# Design review: a minibinder against an HTH arsR-type domain-containing protein

The starting design is a helical minibinder of 64 residues, set against an HTH arsR-type domain-containing protein from Actinomycetes.

Target sequence, possibly one domain of the full protein: MAARITTERITDHPDADAITLQGVLDALVDPVRRSIVRQLAKAPEDIACGTFDITVSRSTGTHHFKVLRQAGIIRQYYIGTSKMNTLRTDDLDQAFPGLLTAIVDAAARES

Starting design: SYSDEQIEEAVVNNPHAISLFARFHRFRNRHGGPSDAVDEAYISKLSPEDAALVRAYRRYAGLD

In silico complex, binder last:
């Protein structure tokens, strides 16, 4: 069987040059979204939506991922049926040097 | 050495493979990927079996 990649493409990621400071800051107002970003920054691998250490409903979690995705902070993709999340580190570092690192460090002090 | 069908099963049923592929994705996204050089830098550090898994996954997922 000539199986093509069957992972559904998620199409509402902004191009790197469309990522704005205002959009990033708005997305990071929420402490749950800062926690998601911190967990991604520290993990040795990308993380599936259902496995983050966050205390919200599934529907609330889905909203948070959408906000982060549309702001350009994360990219989502599938491994099999698992919807995975990765930080857009290169894009954010190019657009806003030092910002992501500062947020991750600050978020660590919030706990 | 791994067929597309084997990878299709692995991404559902093999936690080792899933973790390996998630690490591969993280590496390539943080080291200037996608490129053959970045992917090979990751793959070259793996055991022969893990390297074969990642190469087959890369082909299966259309990342090559």
């Amino acid at each position: 069987m000539a199986a093509r990649i069957t992972t559904e493409r998620i199409t509402d990621h902004p191009d790197a040059d469309a990522i704005t400071l205002q959009g990033v800051l708005d997305a990071l107002v929420d402490p749950v979204r800062r926690s998601i970003v911190r967990q991604l920054a520290k993990a040795p691998e990308d993380i599936a939506c259902g496995t983050f250490d966050i205390t919200v409903s599934r529907s609330t979690g889905t909203h948070h991922f959408k906000v982060l995705r549309q702001a350009g902070i994360i990219r989502q993709y599938y491994i099999g049926t698992s919807k995975m999340n990765t930080l857009r580190t290169d894009d954010l570092d190019q657009a806003f040097p030092g910002l992501l690192t500062a947020i991750v460090d600050a978020a660590a002090r919030e706990s | 050495s791994y067929s597309d069908e084997q990878i299709e099963e692995a991404v559902v049923n093999n936690p080792h493979a899933i973790s390996l592929f998630a690490r591969f994705h993280r590496f390539r996204n943080r080291h200037g990927g996608p490129s053959d050089a970045v992917d090979e830098a990751y793959i070259s550090k793996l055991s022969p079996e893990d390297a074969a898994l990642v190469r087959a996954y890369r082909r299966y997922a259309g990342l090559d």

Binder helix 2 supplies most of the interface. Its Ser19, Ala22 and Arg23 gather around target Glu45, while its Arg26 and Arg30 hydrogen-bond to the target backbone between Leu40 and Ala43. Binder Val11, Phe21 and His25 cover a patch formed by target Tyr77, Ile79 and Gly80. In helix 4, binder Tyr60 shares a backbone hydrogen bond with target Ile5.

All structures and binding changes here come from a computational model, not from measurement. Each candidate makes one substitution in the best binder so far, called the reference.

1. After alanine 61 to aspartate, in helix 4, the binder is predicted to show a large loss in affinity relative to the reference. Binder Ala61 only grazes target Ile5, and the aspartate variant cannot be placed reliably on the target. A charge beside a hydrophobic side chain may be costly, as may the extra bulk.

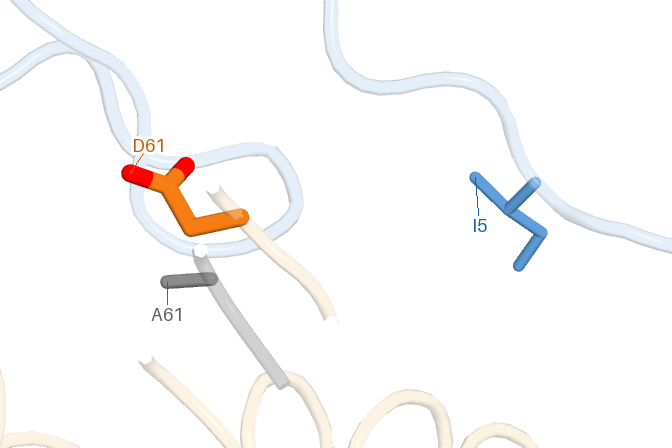
Alanine 61 to aspartate beside target Ile5, with the old side chain gray, the new one orange and target residues blue. Only one of the repeated predictions is pictured each time, with dashes for its possible hydrogen bonds; a bond that most other predictions lack is treated as absent in the text.

2. With asparagine 29 to lysine, in helix 2, the binder is expected to associate far less readily than the reference. Binder Asn29 lies at the fringe of target Asp46, Thr86 and Asp90. Those aspartates might seem to invite a positive charge, yet no dependable complex emerges, and the original contacts do not explain the loss.

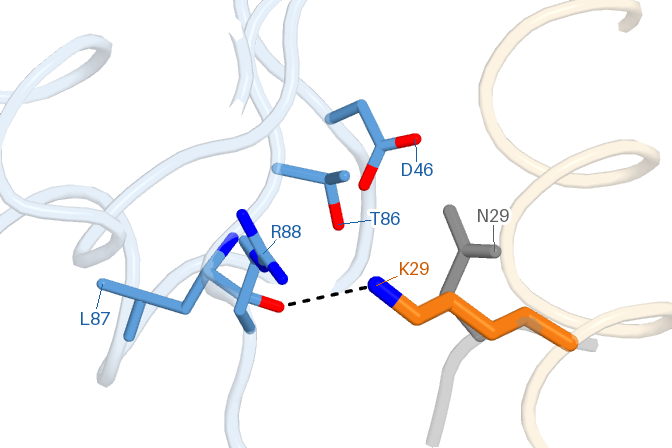
Asparagine 29 to lysine, with target Asp46, Thr86, Leu87 and Arg88.

3. Asparagine 29 to glutamine should, by the prediction, come out behind the reference. The substitution keeps the amide that skims target Asp46, Thr86 and Asp90 but carries it one methylene farther out. The binding geometry is uncertain, though the result suggests that keeping the functional group is not enough.

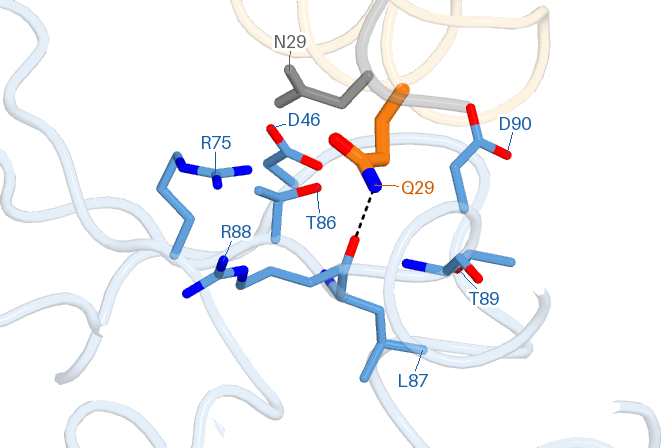
Asparagine 29 to glutamine among target residues including Asp46, Arg75, Thr86 and Asp90.

4. Phenylalanine 21 to serine, in helix 2, gives a binder modelled as much looser than the reference. The binder's ring rests against Ile79 on a target strand, whereas the serine variant finds no convincing placement. A small hydroxyl side chain probably cannot replace that hydrophobic cover, or any support the ring gives the binder's own fold.

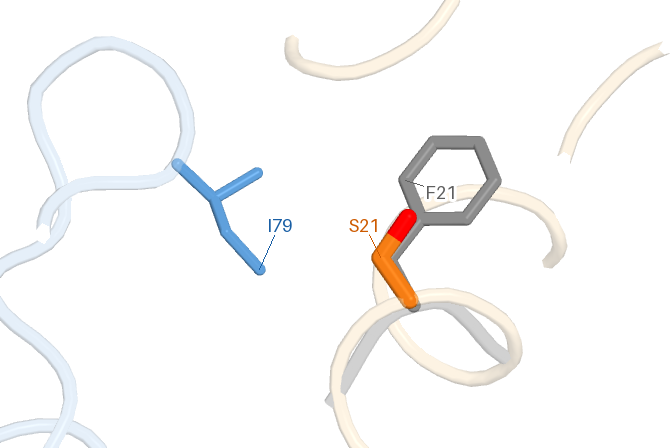
Phenylalanine 21 to serine beside target Ile79.

5. After arginine 30 to lysine, in helix 2, predicted affinity falls far below that of the reference. Binder Arg30 hydrogen-bonds to the backbone of target Leu40, and with lysine the complex is poorly defined. Since both residues are positive, the likely requirement is arginine's reach or the hydrogen-bonding geometry of its guanidinium group.

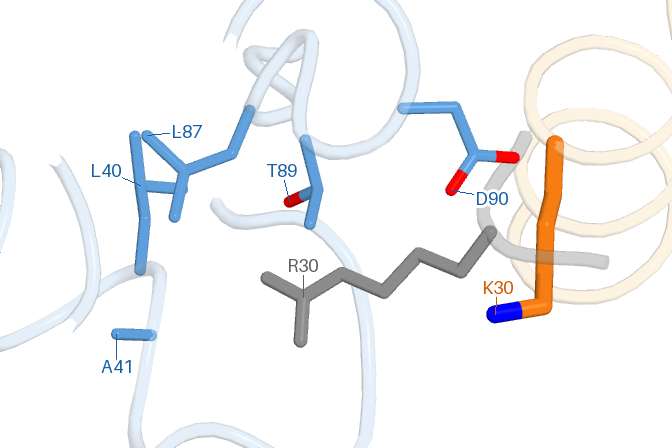
Arginine 30 to lysine, with target Leu40, Ala41, Leu87, Thr89 and Asp90.

6. With asparagine 29 to glutamate, the binder is expected to associate about as readily as the reference. The glutamate lies against target Arg75, Thr86 and Arg88, forming a salt bridge with Arg75 and a backbone hydrogen bond with target Asp90. Binder Arg30 also gains a hydrogen bond to target Thr89. However, the new carboxylate sits near the like charge of target Asp91, and binder Ala22 and Arg26 lose their packing against target Glu45 and Ala43, respectively. Gains and costs appear to cancel, and the substitution is not kept.

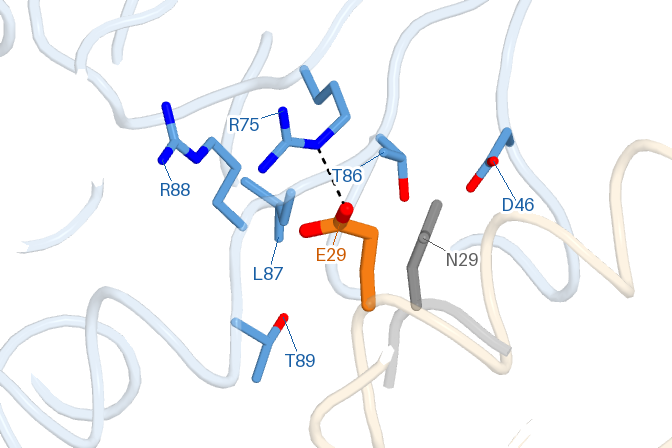
Asparagine 29 to glutamate among target residues including Arg75, Thr86, Arg88 and Thr89.

7. Tyrosine 60 to threonine, in helix 4, is predicted to come out far ahead of the reference. Where tyrosine makes a backbone hydrogen bond with target Ile5, threonine pairs its backbone with both Arg4 and Ile5 of the target and nestles against them. In helix 1, binder Asp4 and Glu5 gain salt bridges to target Arg4. The smaller, β-branched residue plausibly lets the target's N-terminal segment settle against both helices. This candidate becomes the reference.

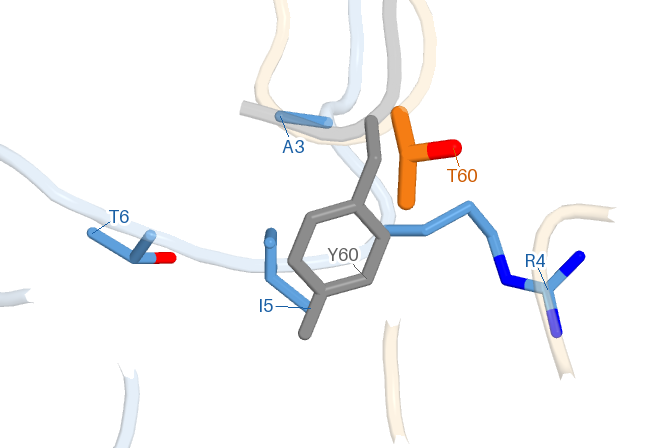
Tyrosine 60 to threonine, with target Ala3, Arg4, Ile5 and Thr6.

8. Alanine 61 to leucine gives a binder computed to be much looser than the new reference. In that reference, binder Ala61 fits against target Ile5, but leucine holds no consistent target contact. Binder Thr60 loses its backbone hydrogen bonds, and binder Glu5 its salt bridge. New contacts from binder Ile7 to target Ile5 and from binder Asn29 to target Thr86 do not compensate. Taken with the aspartate result, this points to size as the problem.

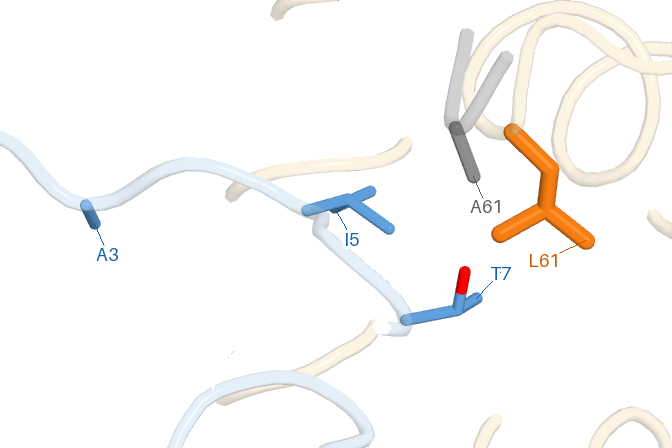
Alanine 61 to leucine, with target Ala3, Ile5 and Thr7.

9. After asparagine 29 to phenylalanine, the binder shows a steep drop in predicted affinity relative to the reference. The ring replaces glancing contacts with packing against target Arg75, Tyr77 and Thr86, and binder Arg26 gains a salt bridge to target Asp46. Meanwhile, binder Asp4 and Glu5 lose their salt bridges to target Arg4. Accommodating the ring may shift the binder away from a more valuable site.

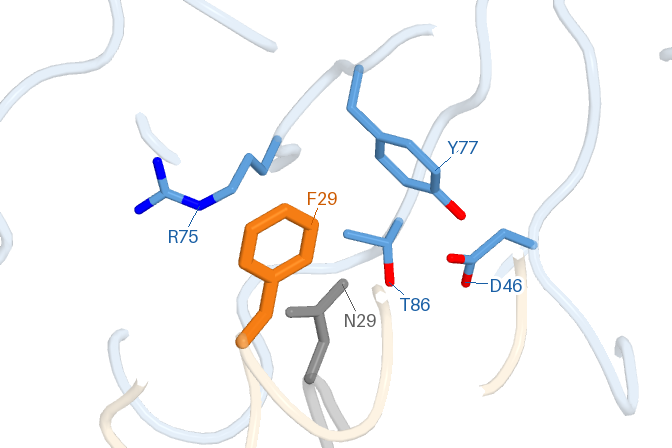
Asparagine 29 to phenylalanine, with target Asp46, Arg75, Tyr77 and Thr86.

10. With alanine 61 to glutamate, the binder is modelled as associating far less readily than the reference. Alanine's snug contact with target Ile5 gives way to an unresolved binding arrangement. Although target Arg4 is nearby in sequence, an acid brings no evident benefit, which fits a position with room for little more than a methyl group.

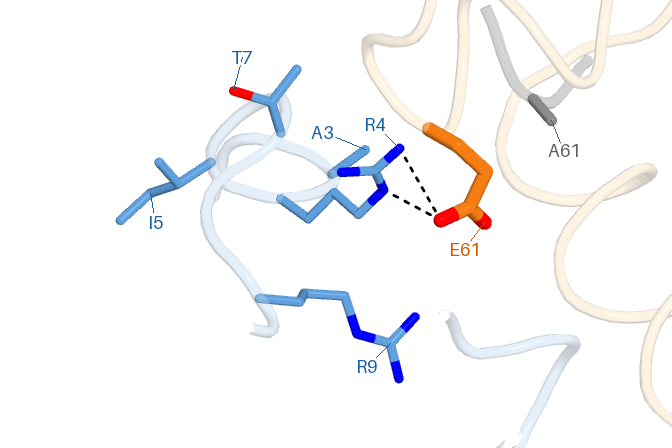
Alanine 61 to glutamate, with target Ala3, Arg4, Ile5, Thr7 and Arg9.

11. Histidine 25 to tyrosine, in helix 2, is expected to finish far behind the reference. Binder His25 lies across target Tyr77 and Ile79, and the variant yields no trustworthy complex. The longer, rigid ring may fit poorly against this strand surface, though no reliable structure confirms a clash.

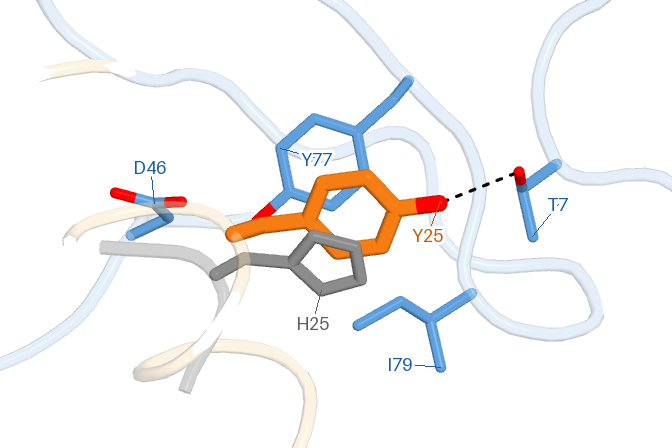
Histidine 25 to tyrosine, with target Thr7, Asp46, Tyr77 and Ile79.

12. Valine 11 to leucine, in helix 1, makes predicted binding much looser than in the reference. Binder Val11 touches target Ile5, Ile79 and Gly80, bridging the N-terminal segment and the strand patch. The leucine variant has no well-defined placement. Both side chains are hydrophobic, so valine's compact, β-branched shape is probably what suits this junction.

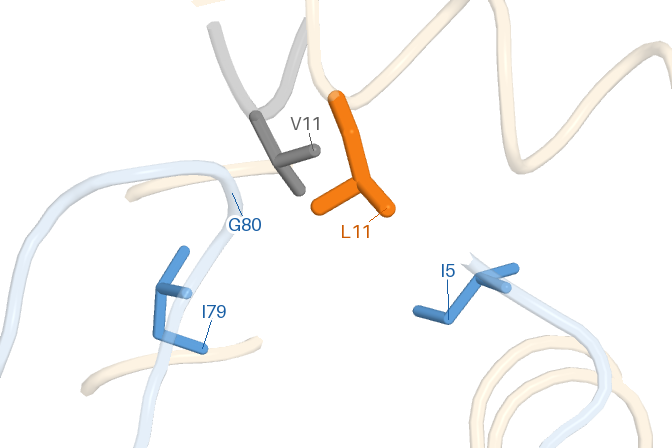
Valine 11 to leucine, with target Ile5, Ile79 and Gly80.

13. After alanine 22 to lysine, in helix 2, computed affinity is far lower than that of the reference. Alanine sits against target Glu45 and shares a backbone hydrogen bond with target Asp46. Lysine instead forms a salt bridge with target Glu45 and reaches target Ile79, while binder Arg26 pairs with target Asp46. As in candidate 9, binder Asp4 and Glu5 release target Arg4, suggesting that the local gain comes from repositioning the whole binder.

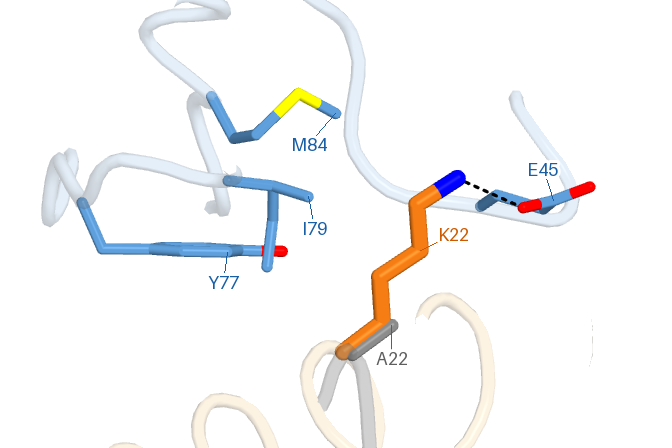
Alanine 22 to lysine, with the old binder laid onto the new pose beside target Glu45, Tyr77, Ile79 and Met84.

14. With alanine 61 to tyrosine, the binder is predicted to associate much less readily than the reference. An aromatic ring replaces the methyl group against target Ile5, and no credible bound arrangement results. Acidic, aliphatic and aromatic replacements all fare badly here, so their shared increase in size is the simplest explanation.

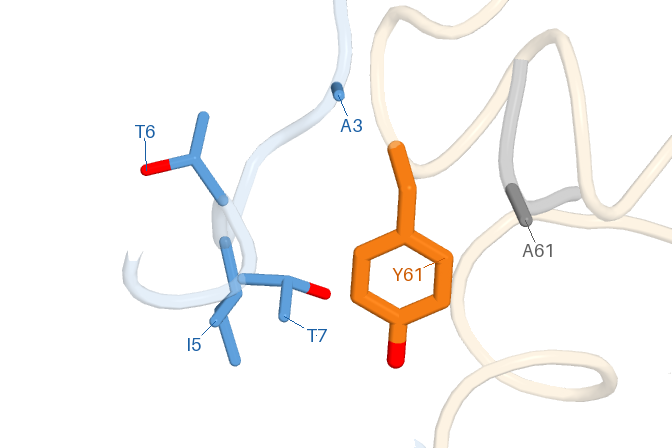
Alanine 61 to tyrosine, with target Ala3, Ile5, Thr6 and Thr7.

15. Aspartate 4 to glutamate, in helix 1, should come out behind the reference in modelled binding. Binder Asp4 leans on target Arg4 and forms a salt bridge with it, whereas glutamate makes no lasting contact. The binder also loses the Glu5 salt bridge and the Thr60 backbone bonds, although its Asn29 gains a hydrogen bond to target Thr86. The shorter acid seems to hold the target's N-terminal segment where neighboring interactions can form.

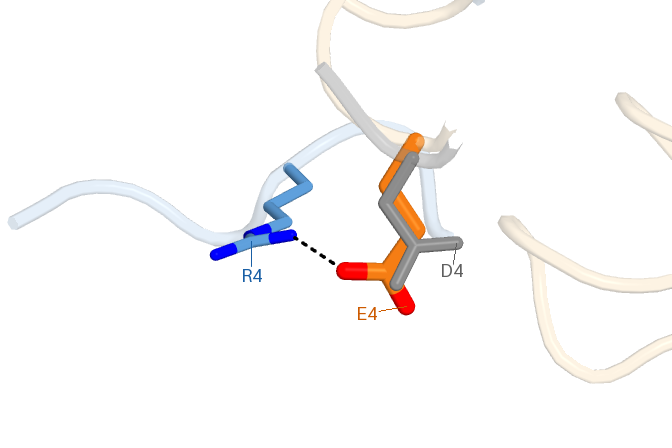
Aspartate 4 to glutamate beside target Arg4.

16. Histidine 25 to methionine gives a binder predicted to be tighter than the reference. Methionine keeps the contact with target Tyr77, and binder Asn29 gains a hydrogen bond to target Asp46, while binder positions 21 and 25 both stop packing against target Ile79. A flexible, nonpolar chain may adapt to target Tyr77 better than a histidine or tyrosine ring, though the contacts only partly explain the gain. This candidate, which retains Thr60, becomes the reference.

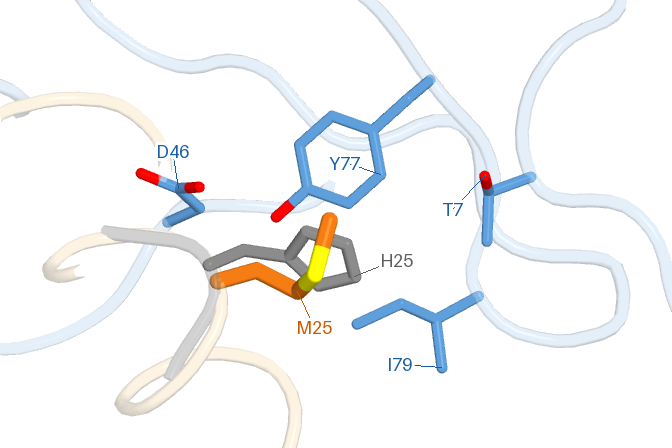
Histidine 25 to methionine, with target Thr7, Asp46, Tyr77 and Ile79.

17. After serine 19 to arginine, in helix 2, the binder is expected to lose affinity relative to the reference. Serine hydrogen-bonds to target Glu45, while arginine merely rests against it. Binder Arg23 gains a salt bridge to that glutamate, but binder Asp4 loses its hold on target Arg4, and binder Glu8 no longer packs there. Again, the exchange appears to cost more at the N-terminal segment than it earns.

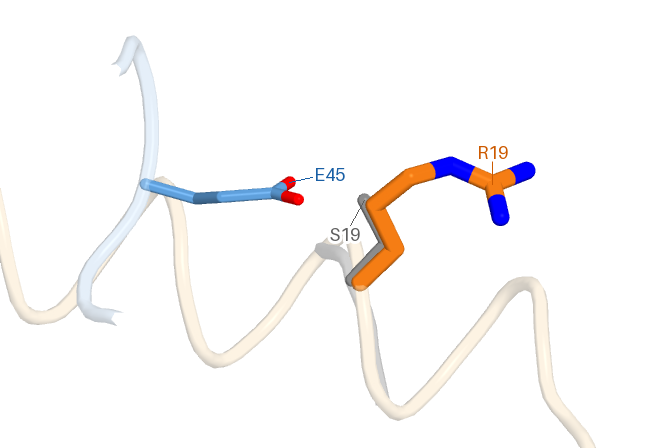
Serine 19 to arginine beside target Glu45.

18. With isoleucine 18 to glutamine, in helix 2, the binder is computed to associate far less readily than the reference. Binder Ile18 only brushes target Ile79, and the variant cannot be positioned with confidence. So light a contact does not explain the loss. The isoleucine may instead support the binder's own hydrophobic packing.

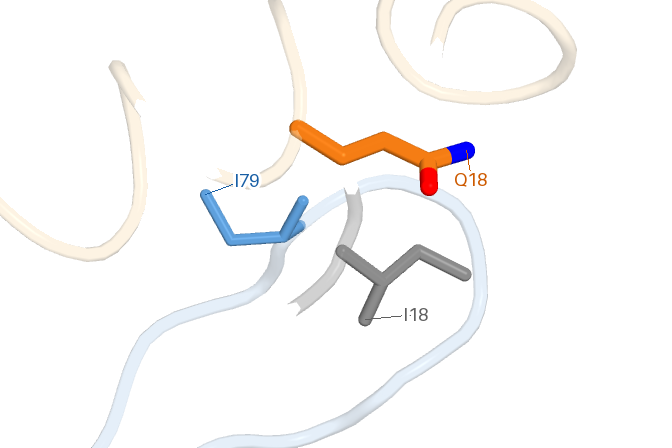
Isoleucine 18 to glutamine beside target Ile79.

The best design overall is candidate 16, which combines tyrosine 60 to threonine with histidine 25 to methionine. It is predicted to bind far better than the starting design, and its interface is modelled with confidence.

Final design: SYSDEQIEEAVVNNPHAISLFARFMRFRNRHGGPSDAVDEAYISKLSPEDAALVRAYRRTAGLD

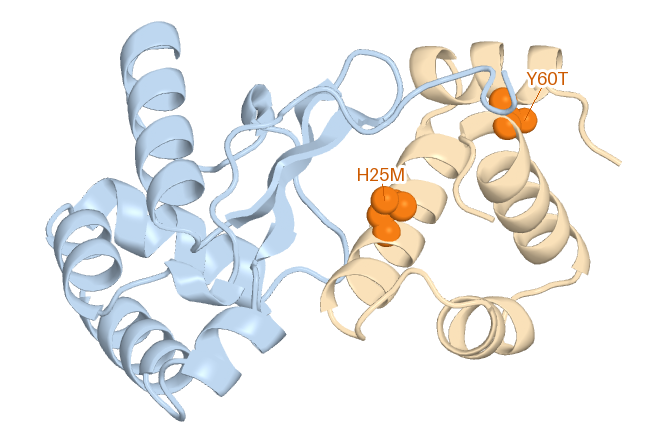
The whole final complex, with the target pale blue, the binder pale orange and the substituted binder side chains, Met25 and Thr60, as orange spheres.

The predictions favor a binder that holds the target's N-terminal Arg4 and Ile5. Threonine at binder position 60 pairs with their backbone, while binder Asp4 and Glu8 form salt bridges to the arginine, with the shorter acid preferred at position 4. Binder Val11, Tyr57 and Ala61 surround the isoleucine, and compact side chains are favored at positions 11 and 61.

Along binder helix 2, the predictions favor a flexible, nonpolar Met25 against target Tyr77, and small Ser19 and Ala22 beside target Glu45. Binder Arg26 and Arg30 hydrogen-bond to the target backbone, and lysine is no substitute at position 30. Binder Asn29 bonds to target Asp46, and only glutamate matches it among the replacements tried, in the starting background. Binder Ile18 and Phe21 are best left hydrophobic despite little direct contact in the final complex.

The changes to avoid, on these predictions, are added bulk at binder positions 11, 22 and 61, large aromatic rings at 25 and 29, and new salt bridges around target Glu45 and Asp46 that come at the expense of the hold on target Arg4.